A binder for this site on the bacterial ribosomal silencing factor RsfS has to cover aromatic and aliphatic side chains while accommodating the carboxylates and backbone groups among them. The binder here is a 66-residue minibinder that meets the site with two helices. All structures and effects on binding are a prediction model's estimates, not measurements.

Target sequence: MNNLDIAKAIGKAAQDKKASRLVIQDLRNRSDICDYQVVCSASSDRQTQAICSSIEEYLKKNLQVRPIAIEGKQTGHWILIDYGSVIVHVFLEEIRDYYALEDLWSDADLVHLED

Starting binder sequence: MRRALKKAFKIFMRLLEQAEEKAKERGDVDVDEVFEQLFNRFLEDFGFSPEAVETVRELFEKLRRR

Predicted starting complex, target first:
Amino acid sequence: MNNLDIAKAIGKAAQDKKASRLVIQDLRNRSDICDYQVVCSASSDRQTQAICSSIEEYLKKNLQVRPIAIEGKQTGHWILIDYGSVIVHVFLEEIRDYYALEDLWSDADLVHLED
Amino acid sequence: MRRALKKAFKIFMRLLEQAEEKAKERGDVDVDEVFEQLFNRFLEDFGFSPEAVETVRELFEKLRRR
């Protein structure tokens, strides 16, 4: 199982829970933090938490992959899910706009999901 | 938990570098104030426990000085 497949599965699970503005950035050769960064958002903390749970359940069930760690799930304001070389961010919309995290690597190639 | 904090910290440092660069371009903002405002917002958004806040601050100060 490669990290691109993990990132795409994360994206699919997030879309299934109606995450907004899903973005997958290819950060290979651009960052030492991760190979792929997945960013999405939702309008309520309950929805961000539901998206996080959907991602966890989907990857566990379908890929037998579990996160190394999860931060911020308790508040649901900024949830960081660490899958090693793939990092997932699930934001409240307002908080995503404040940090503009994806702009740190605005020149990164984007990974596109097929419907 | 330690690994997730390390990743969150690395991301915070990149956000801080960007914020400080923008502040310097404007020439009208105290860099230390930029750090405190961003750091306090970061702590609030992740919801670190009161016990963890001081540990996270100490780690950030150590790495920031490098």

Every edit is made in the binder. Each design is compared with the parent sequence, meaning the best one found up to that point.

The first design combines M1Y and L5K. M1 has no lasting contact with the target, and L5, in the first helix, only grazes target E71. Predicted affinity is essentially unchanged, so the parent sequence stays. Y1 remains unengaged, while K5 forms a salt bridge with E71, perhaps too exposed to water to add much.

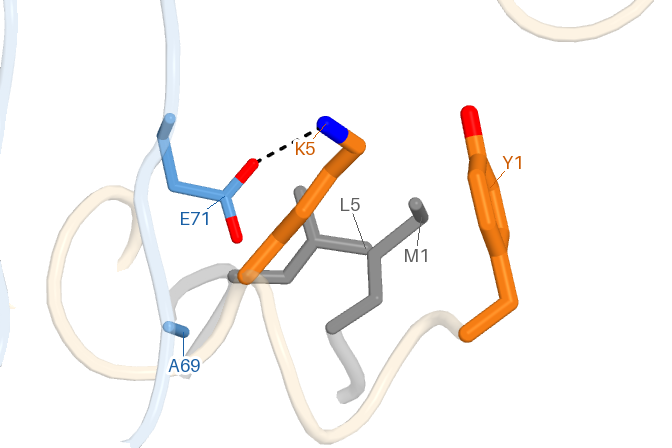
L5K and M1Y are shown with target A69 and E71, with old side chains in gray, new ones in orange and target residues in blue. The close-ups each come from a single predicted structure, whose polar contacts are dashed; the discussion ignores those that don't recur across predictions.

A4T and A19F both alter the first helix, where A4 lies against target A69 and E71 and A19 has no regular partner. The pair gives higher predicted affinity and is carried forward. T4 keeps A69 and hydrogen-bonds to target D82, and F19 reaches target Y98. Either the polar bond or the aromatic contact could account for the gain.

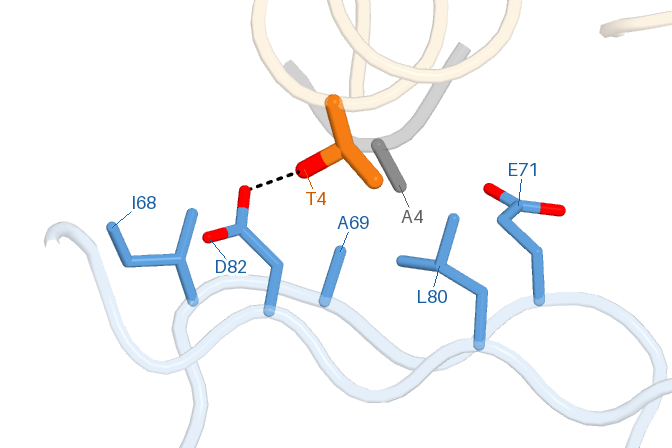
A4T is shown with target I68, A69, E71, L80 and D82.

The next design pairs L15F with F46Y. L15 sits among target Y99, L101 and L104, and F46, in the second helix, covers target E71, W78 and L80. Predicted affinity is lower. Y46 keeps the same partners, but F15 trades L101 and L104 for target Y98, which binder F19 no longer reaches. The ring may fit poorly at position 15, although the added hydroxyl at 46 could also carry a cost.

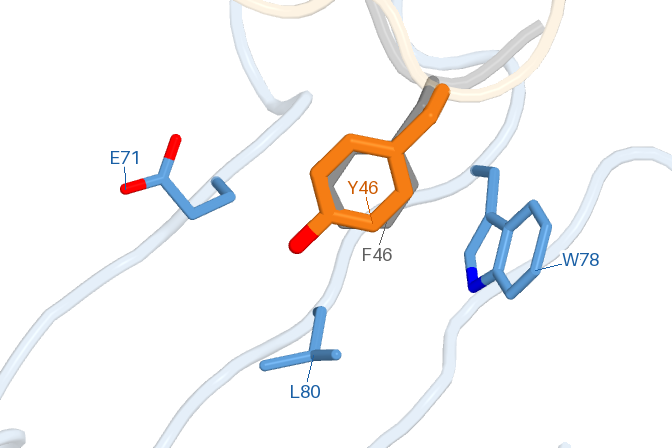
F46Y is shown with target E71, W78 and L80.

L15F then appears with D45S. In the second helix, D45 touches target I95, hydrogen-bonds to Y99 and makes a backbone-to-backbone bond with W78. This design also has lower predicted affinity. S45 retains only a contact with W78, and F15 misses L101. Serine is probably too short to reach Y99, but the two edits cannot be separated.

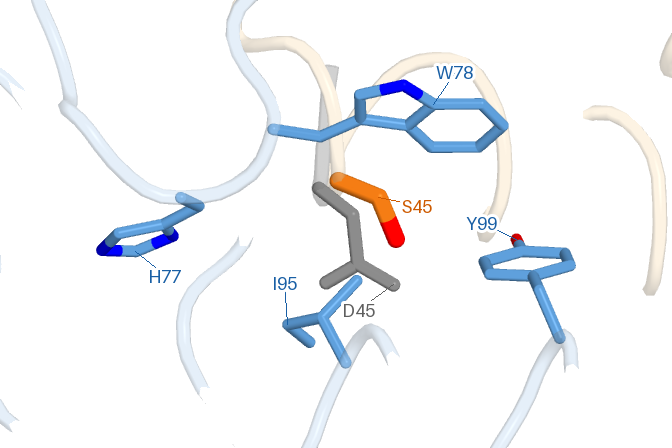
D45S is shown with target H77, W78, I95 and Y99.

E44S and S49K change a residue that brushes target H77 and a loop residue that stays clear of the target. Predicted affinity holds level, and neither edit is kept. Neither new side chain engages the target, which suggests that these positions lie outside the working interface.

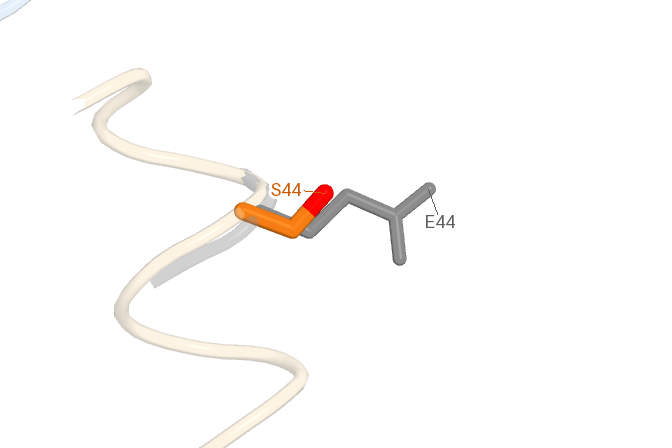
E44S is shown with no target residue close enough to be drawn.

R14L and L15Q alter neighbors in the first helix. R14 rests against target L104 and W105 and hydrogen-bonds to the L104 backbone, while L15 meets target Y99, L101 and L104. Together the edits give much lower predicted affinity. L14 keeps the packing but cannot make the hydrogen bond, and Q15 keeps its neighbors and bonds to the Y99 backbone. That new bond may not repay the burial of an amide among nonpolar groups and the loss of the arginine.

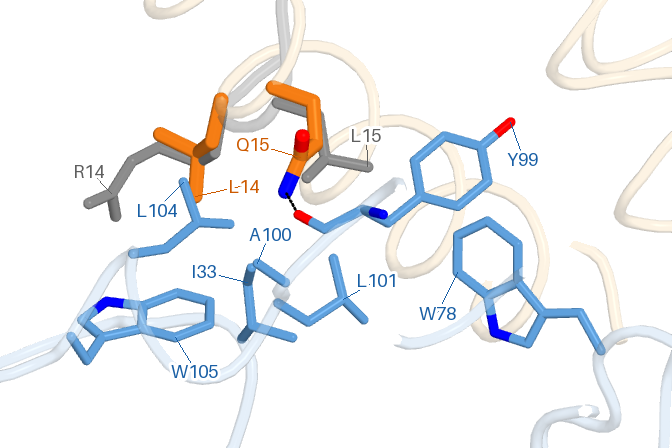
L15Q and R14L are shown with target I33, W78, Y99, A100, L101, L104 and W105.

F46M, made alone, replaces the ring that covers target E71, W78 and L80. Predicted affinity is higher, and M46 enters the parent sequence. Methionine touches the same residues, while binder I11 gains contact with target I33 and binder L15 with target W78. A flexible nonpolar chain plausibly lets the helices settle more closely onto the site.

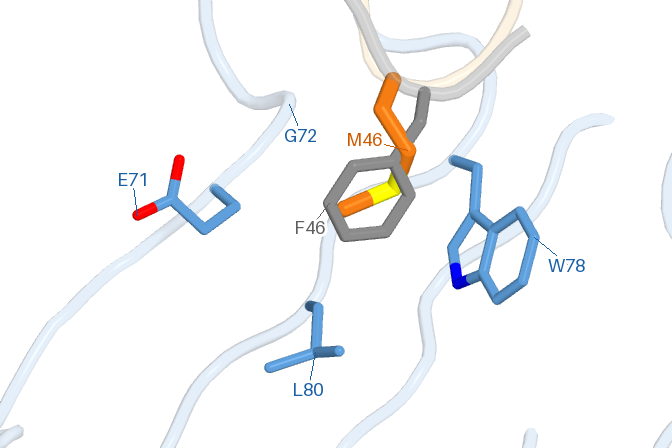
F46M is shown with target E71, G72, W78 and L80.

K7S shortens a first-helix lysine that lies along target I33, forms a salt bridge with D82 and hydrogen-bonds to the G84 backbone. The result is lower predicted affinity. S7 only skims target D82 and I87, and binder T4 loses its own bond to D82. The lysine's length and charge appear to secure this end of the helix.

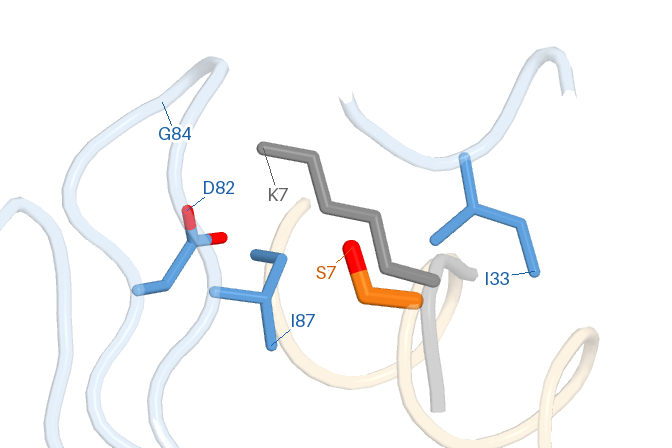
K7S is shown with target I33, D82, G84 and I87.

Q18R replaces a first-helix glutamine that leans on target L104. There is no appreciable change in predicted affinity, and the edit is set aside. R18 keeps L104, touches target A100 and hydrogen-bonds to the backbones of Y99 and A100. The cost of ordering and desolvating a long charged side chain may offset these bonds.

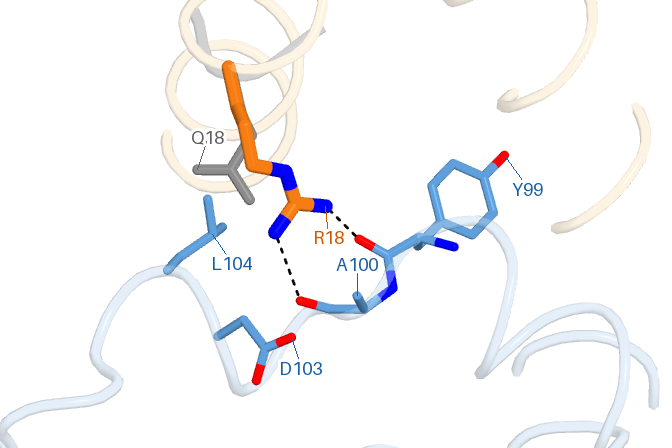
Q18R is shown with target Y99, A100, D103 and L104.

R41A removes a second-helix side chain that rests on target Y98. Predicted affinity is about the same, so R41 remains. A41 gives up Y98 and makes a backbone hydrogen bond to target Y99. The arginine's contact therefore seems dispensable.

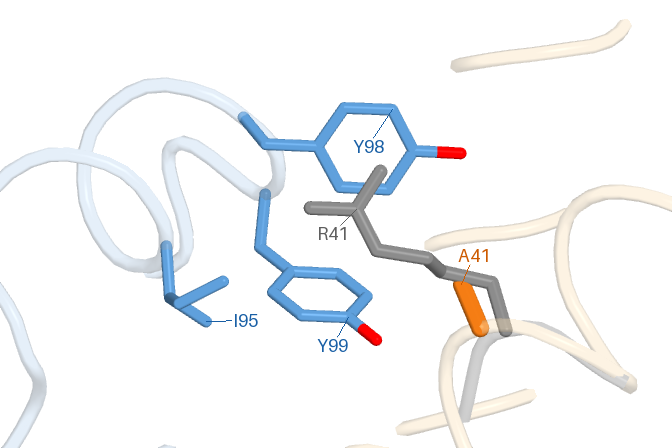
R41A is shown with target I95, Y98 and Y99.

F42H and D45Y are made together. F42 lies against target W78 with its backbone bonded to Y99, and D45 touches target I95, hydrogen-bonds to Y99 and has a backbone bond with T75. Predicted affinity is far lower. H42 preserves the phenylalanine's contacts, and Y45 adds target H77 but loses the bond to Y99. That loss, a more polar ring beside W78, or both may be responsible.

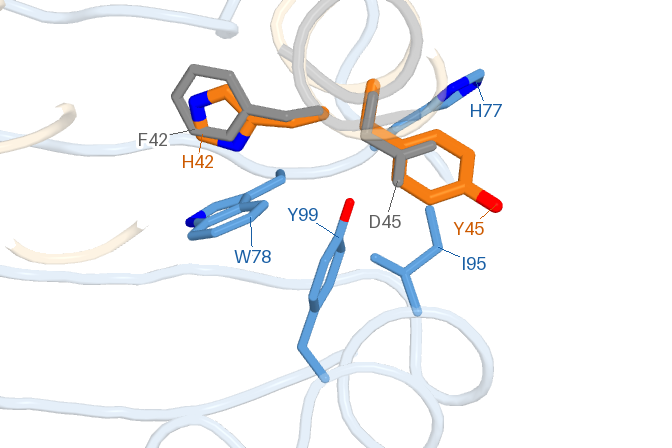
D45Y and F42H are shown with target H77, W78, I95 and Y99.

K7E and F42L change the lysine paired with target D82 and the ring next to target W78. This design has much lower predicted affinity, and its placement on the target is too uncertain to assign contacts. Repulsion between E7 and D82 is a likely cause, given the cost of K7S, though the smaller L42 may contribute.

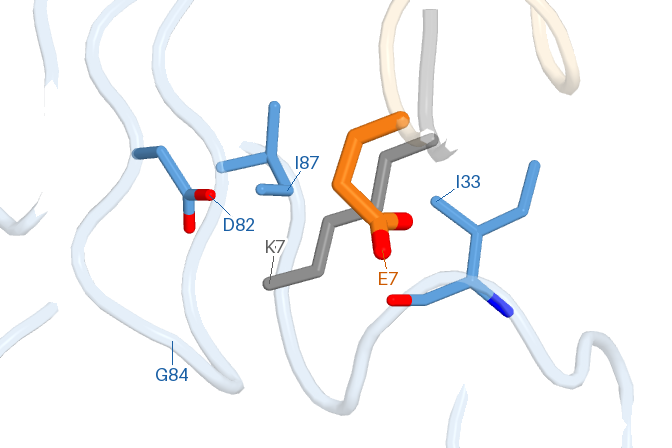
K7E is shown with target I33, D82, G84 and I87.

A8F accompanies R14L in the following design. A8, in the first helix, scarcely reaches target L80, and R14 bonds to the backbone of target L104. Predicted affinity comes out lower. F8 spreads across target E71, W78 and L80, while binder L15 loses W78 and L14 lacks the hydrogen bond. Crowding by the ring and removal of the arginine are both possible explanations.

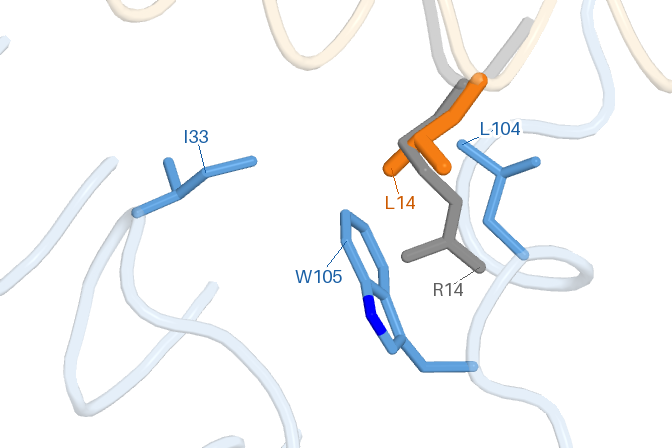
R14L is shown with target I33, L104 and W105.

R14L is also combined with M46H, which replaces the methionine over target E71, W78 and L80. Again predicted affinity is lower. H46 touches W78 and bonds to its backbone but leaves E71 and L80. Every design containing R14L has lost ground, which implicates the arginine's hydrogen bond, although that edit is never made alone.

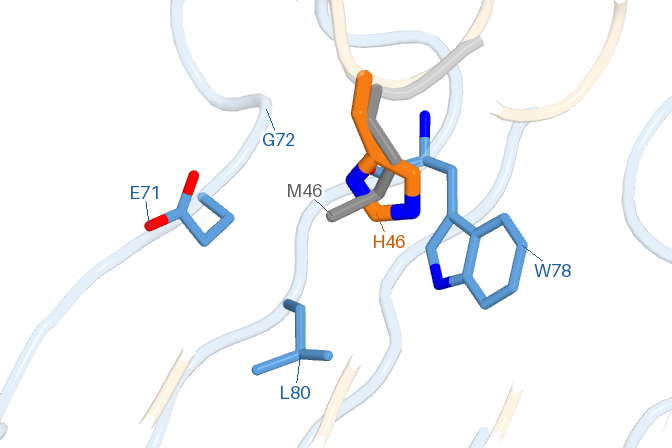
M46H is shown with target E71, G72, W78 and L80.

I11T and R41A alter a first-helix isoleucine that contacts target I33 and the arginine beside target Y98. Predicted affinity is far lower, with no dependable model of the complex. Because R41A alone is neutral, I11T is the likelier cause. Threonine would place a smaller, polar side chain in largely hydrophobic surroundings.

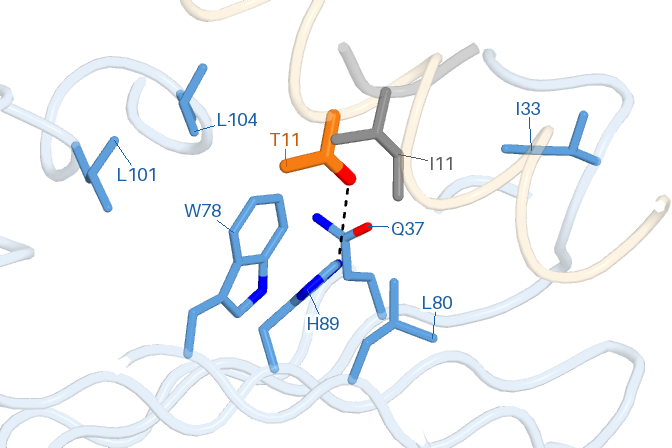
I11T is shown with target I33, Q37, W78, L80, H89, L101 and L104.

K7A and L38I change the lysine that links target D82 and G84 and a second-helix leucine that touches target Y99. The edits yield lower predicted affinity. A7 is out of contact, I38 only brushes target Y98, and binder K10 loses a salt bridge with target D32. The outcome agrees with the other replacements of K7, although an effect of L38I cannot be excluded.

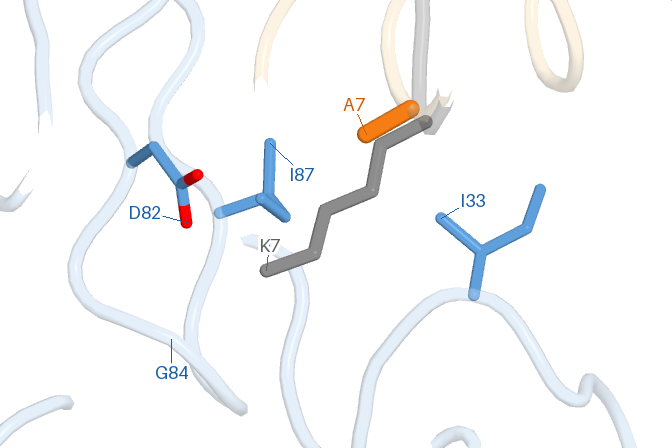
K7A is shown with target I33, D82, G84 and I87.

L5K returns alongside L15I. L5 is at the fringe of target E71, and L15 now meets target W78, Y99, L101 and L104. Predicted affinity is lower than that of the parent sequence. K5 again pairs with E71, but I15 loses L104, and binder R14 loses its bond to that residue's backbone. Since L5K appeared harmless earlier, suspicion falls on the fit of isoleucine.

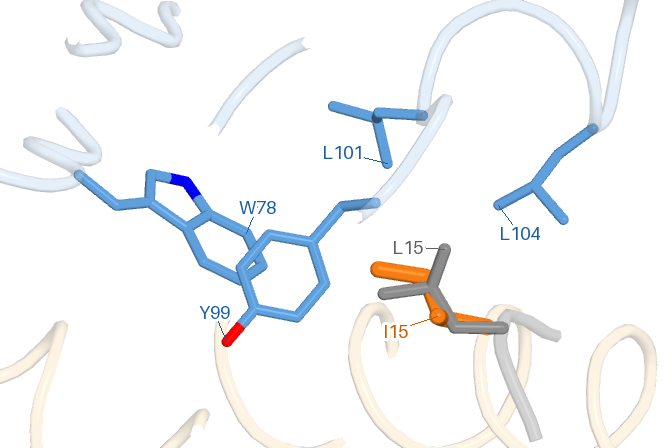
L15I is shown with target W78, Y99, L101 and L104.

L15V and F42W change that same leucine and the phenylalanine against target W78. Predicted affinity stays about level, and the parent sequence is retained. V15 only lightly contacts target Y99, L101 and L104, while W42 keeps the old ring's interactions and binder I11 gains L101. The larger ring may compensate for the smaller valine, but the contacts do not establish this. Leucine is evidently not the only workable residue at position 15.

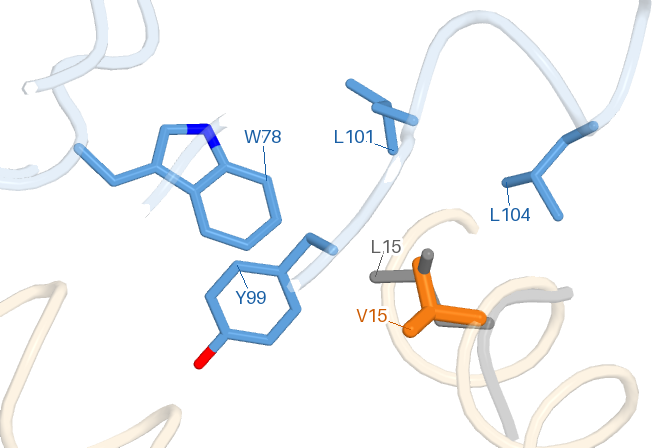
L15V is shown with target W78, Y99, L101 and L104.

A8L is paired with Q18R, replacing the alanine at the edge of target L80 and the glutamine on target L104. Predicted affinity is higher, and both edits are kept. L8 fits against target E71 and L80, R18 again bonds to the backbones of target Y99 and A100, and binder I11 reaches target L101. Q18R alone is neutral, so the gain probably comes from leucine filling spare space, either by itself or in concert with the arginine.

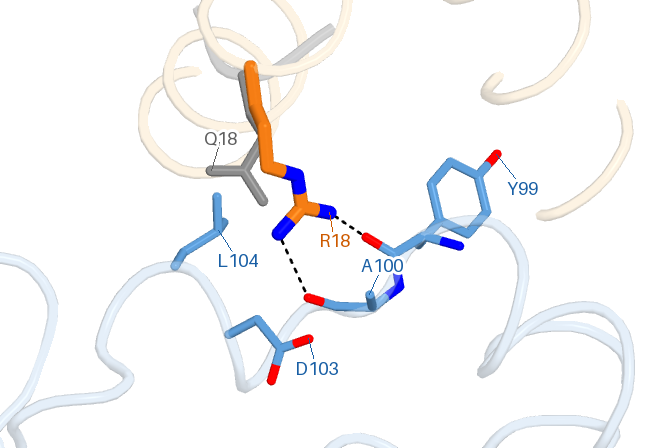
Q18R is shown with target Y99, A100, D103 and L104.

This design is the best overall. It carries A4T, A8L, Q18R, A19F and F46M, its interface is modelled with confidence, and its predicted affinity is much higher than that of the starting binder.

Final binder sequence: MRRTLKKLFKIFMRLLERFEEKAKERGDVDVDEVFEQLFNRFLEDMGFSPEAVETVRELFEKLRRR

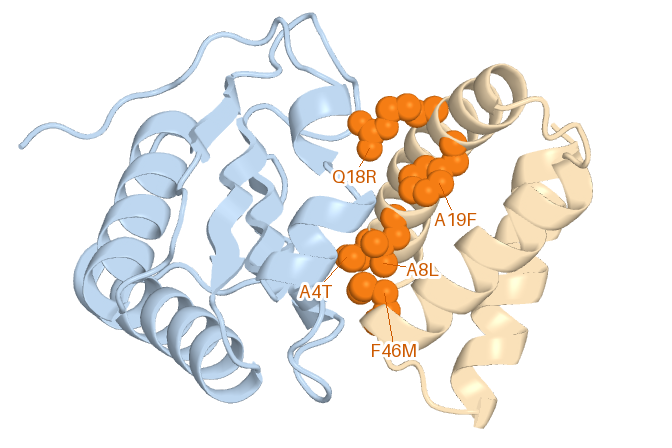
The final complex is shown with the target in pale blue, the binder in pale orange and the side chains that differ from the start as orange spheres.

The predictions favor a nonpolar center over target W78, L80, Y99, L101 and L104. On the binder, this means leucine at 8, isoleucine at 11, a suitably shaped aliphatic residue such as leucine at 15, a hydrophobic ring at 42 and methionine in preference to phenylalanine at 46. Around that center, they favor K7 for target D82 and the G84 backbone, R14 for the target L104 backbone, and D45 for target Y99. Binder T4 and F19 help as a pair, and R18 is supported only together with L8.

Binder positions 1, 5, 41, 44 and 49 appear tolerant of the edits tried, and an extra salt bridge or hydrogen bond does not by itself ensure higher predicted affinity. The changes to avoid are a short or acidic residue at 7, polar residues in the nonpolar center, phenylalanine or isoleucine at 15, and removal of R14 or D45. Of these warnings, only the one against shortening K7 rests on an isolated edit, while the others are inferred from combinations.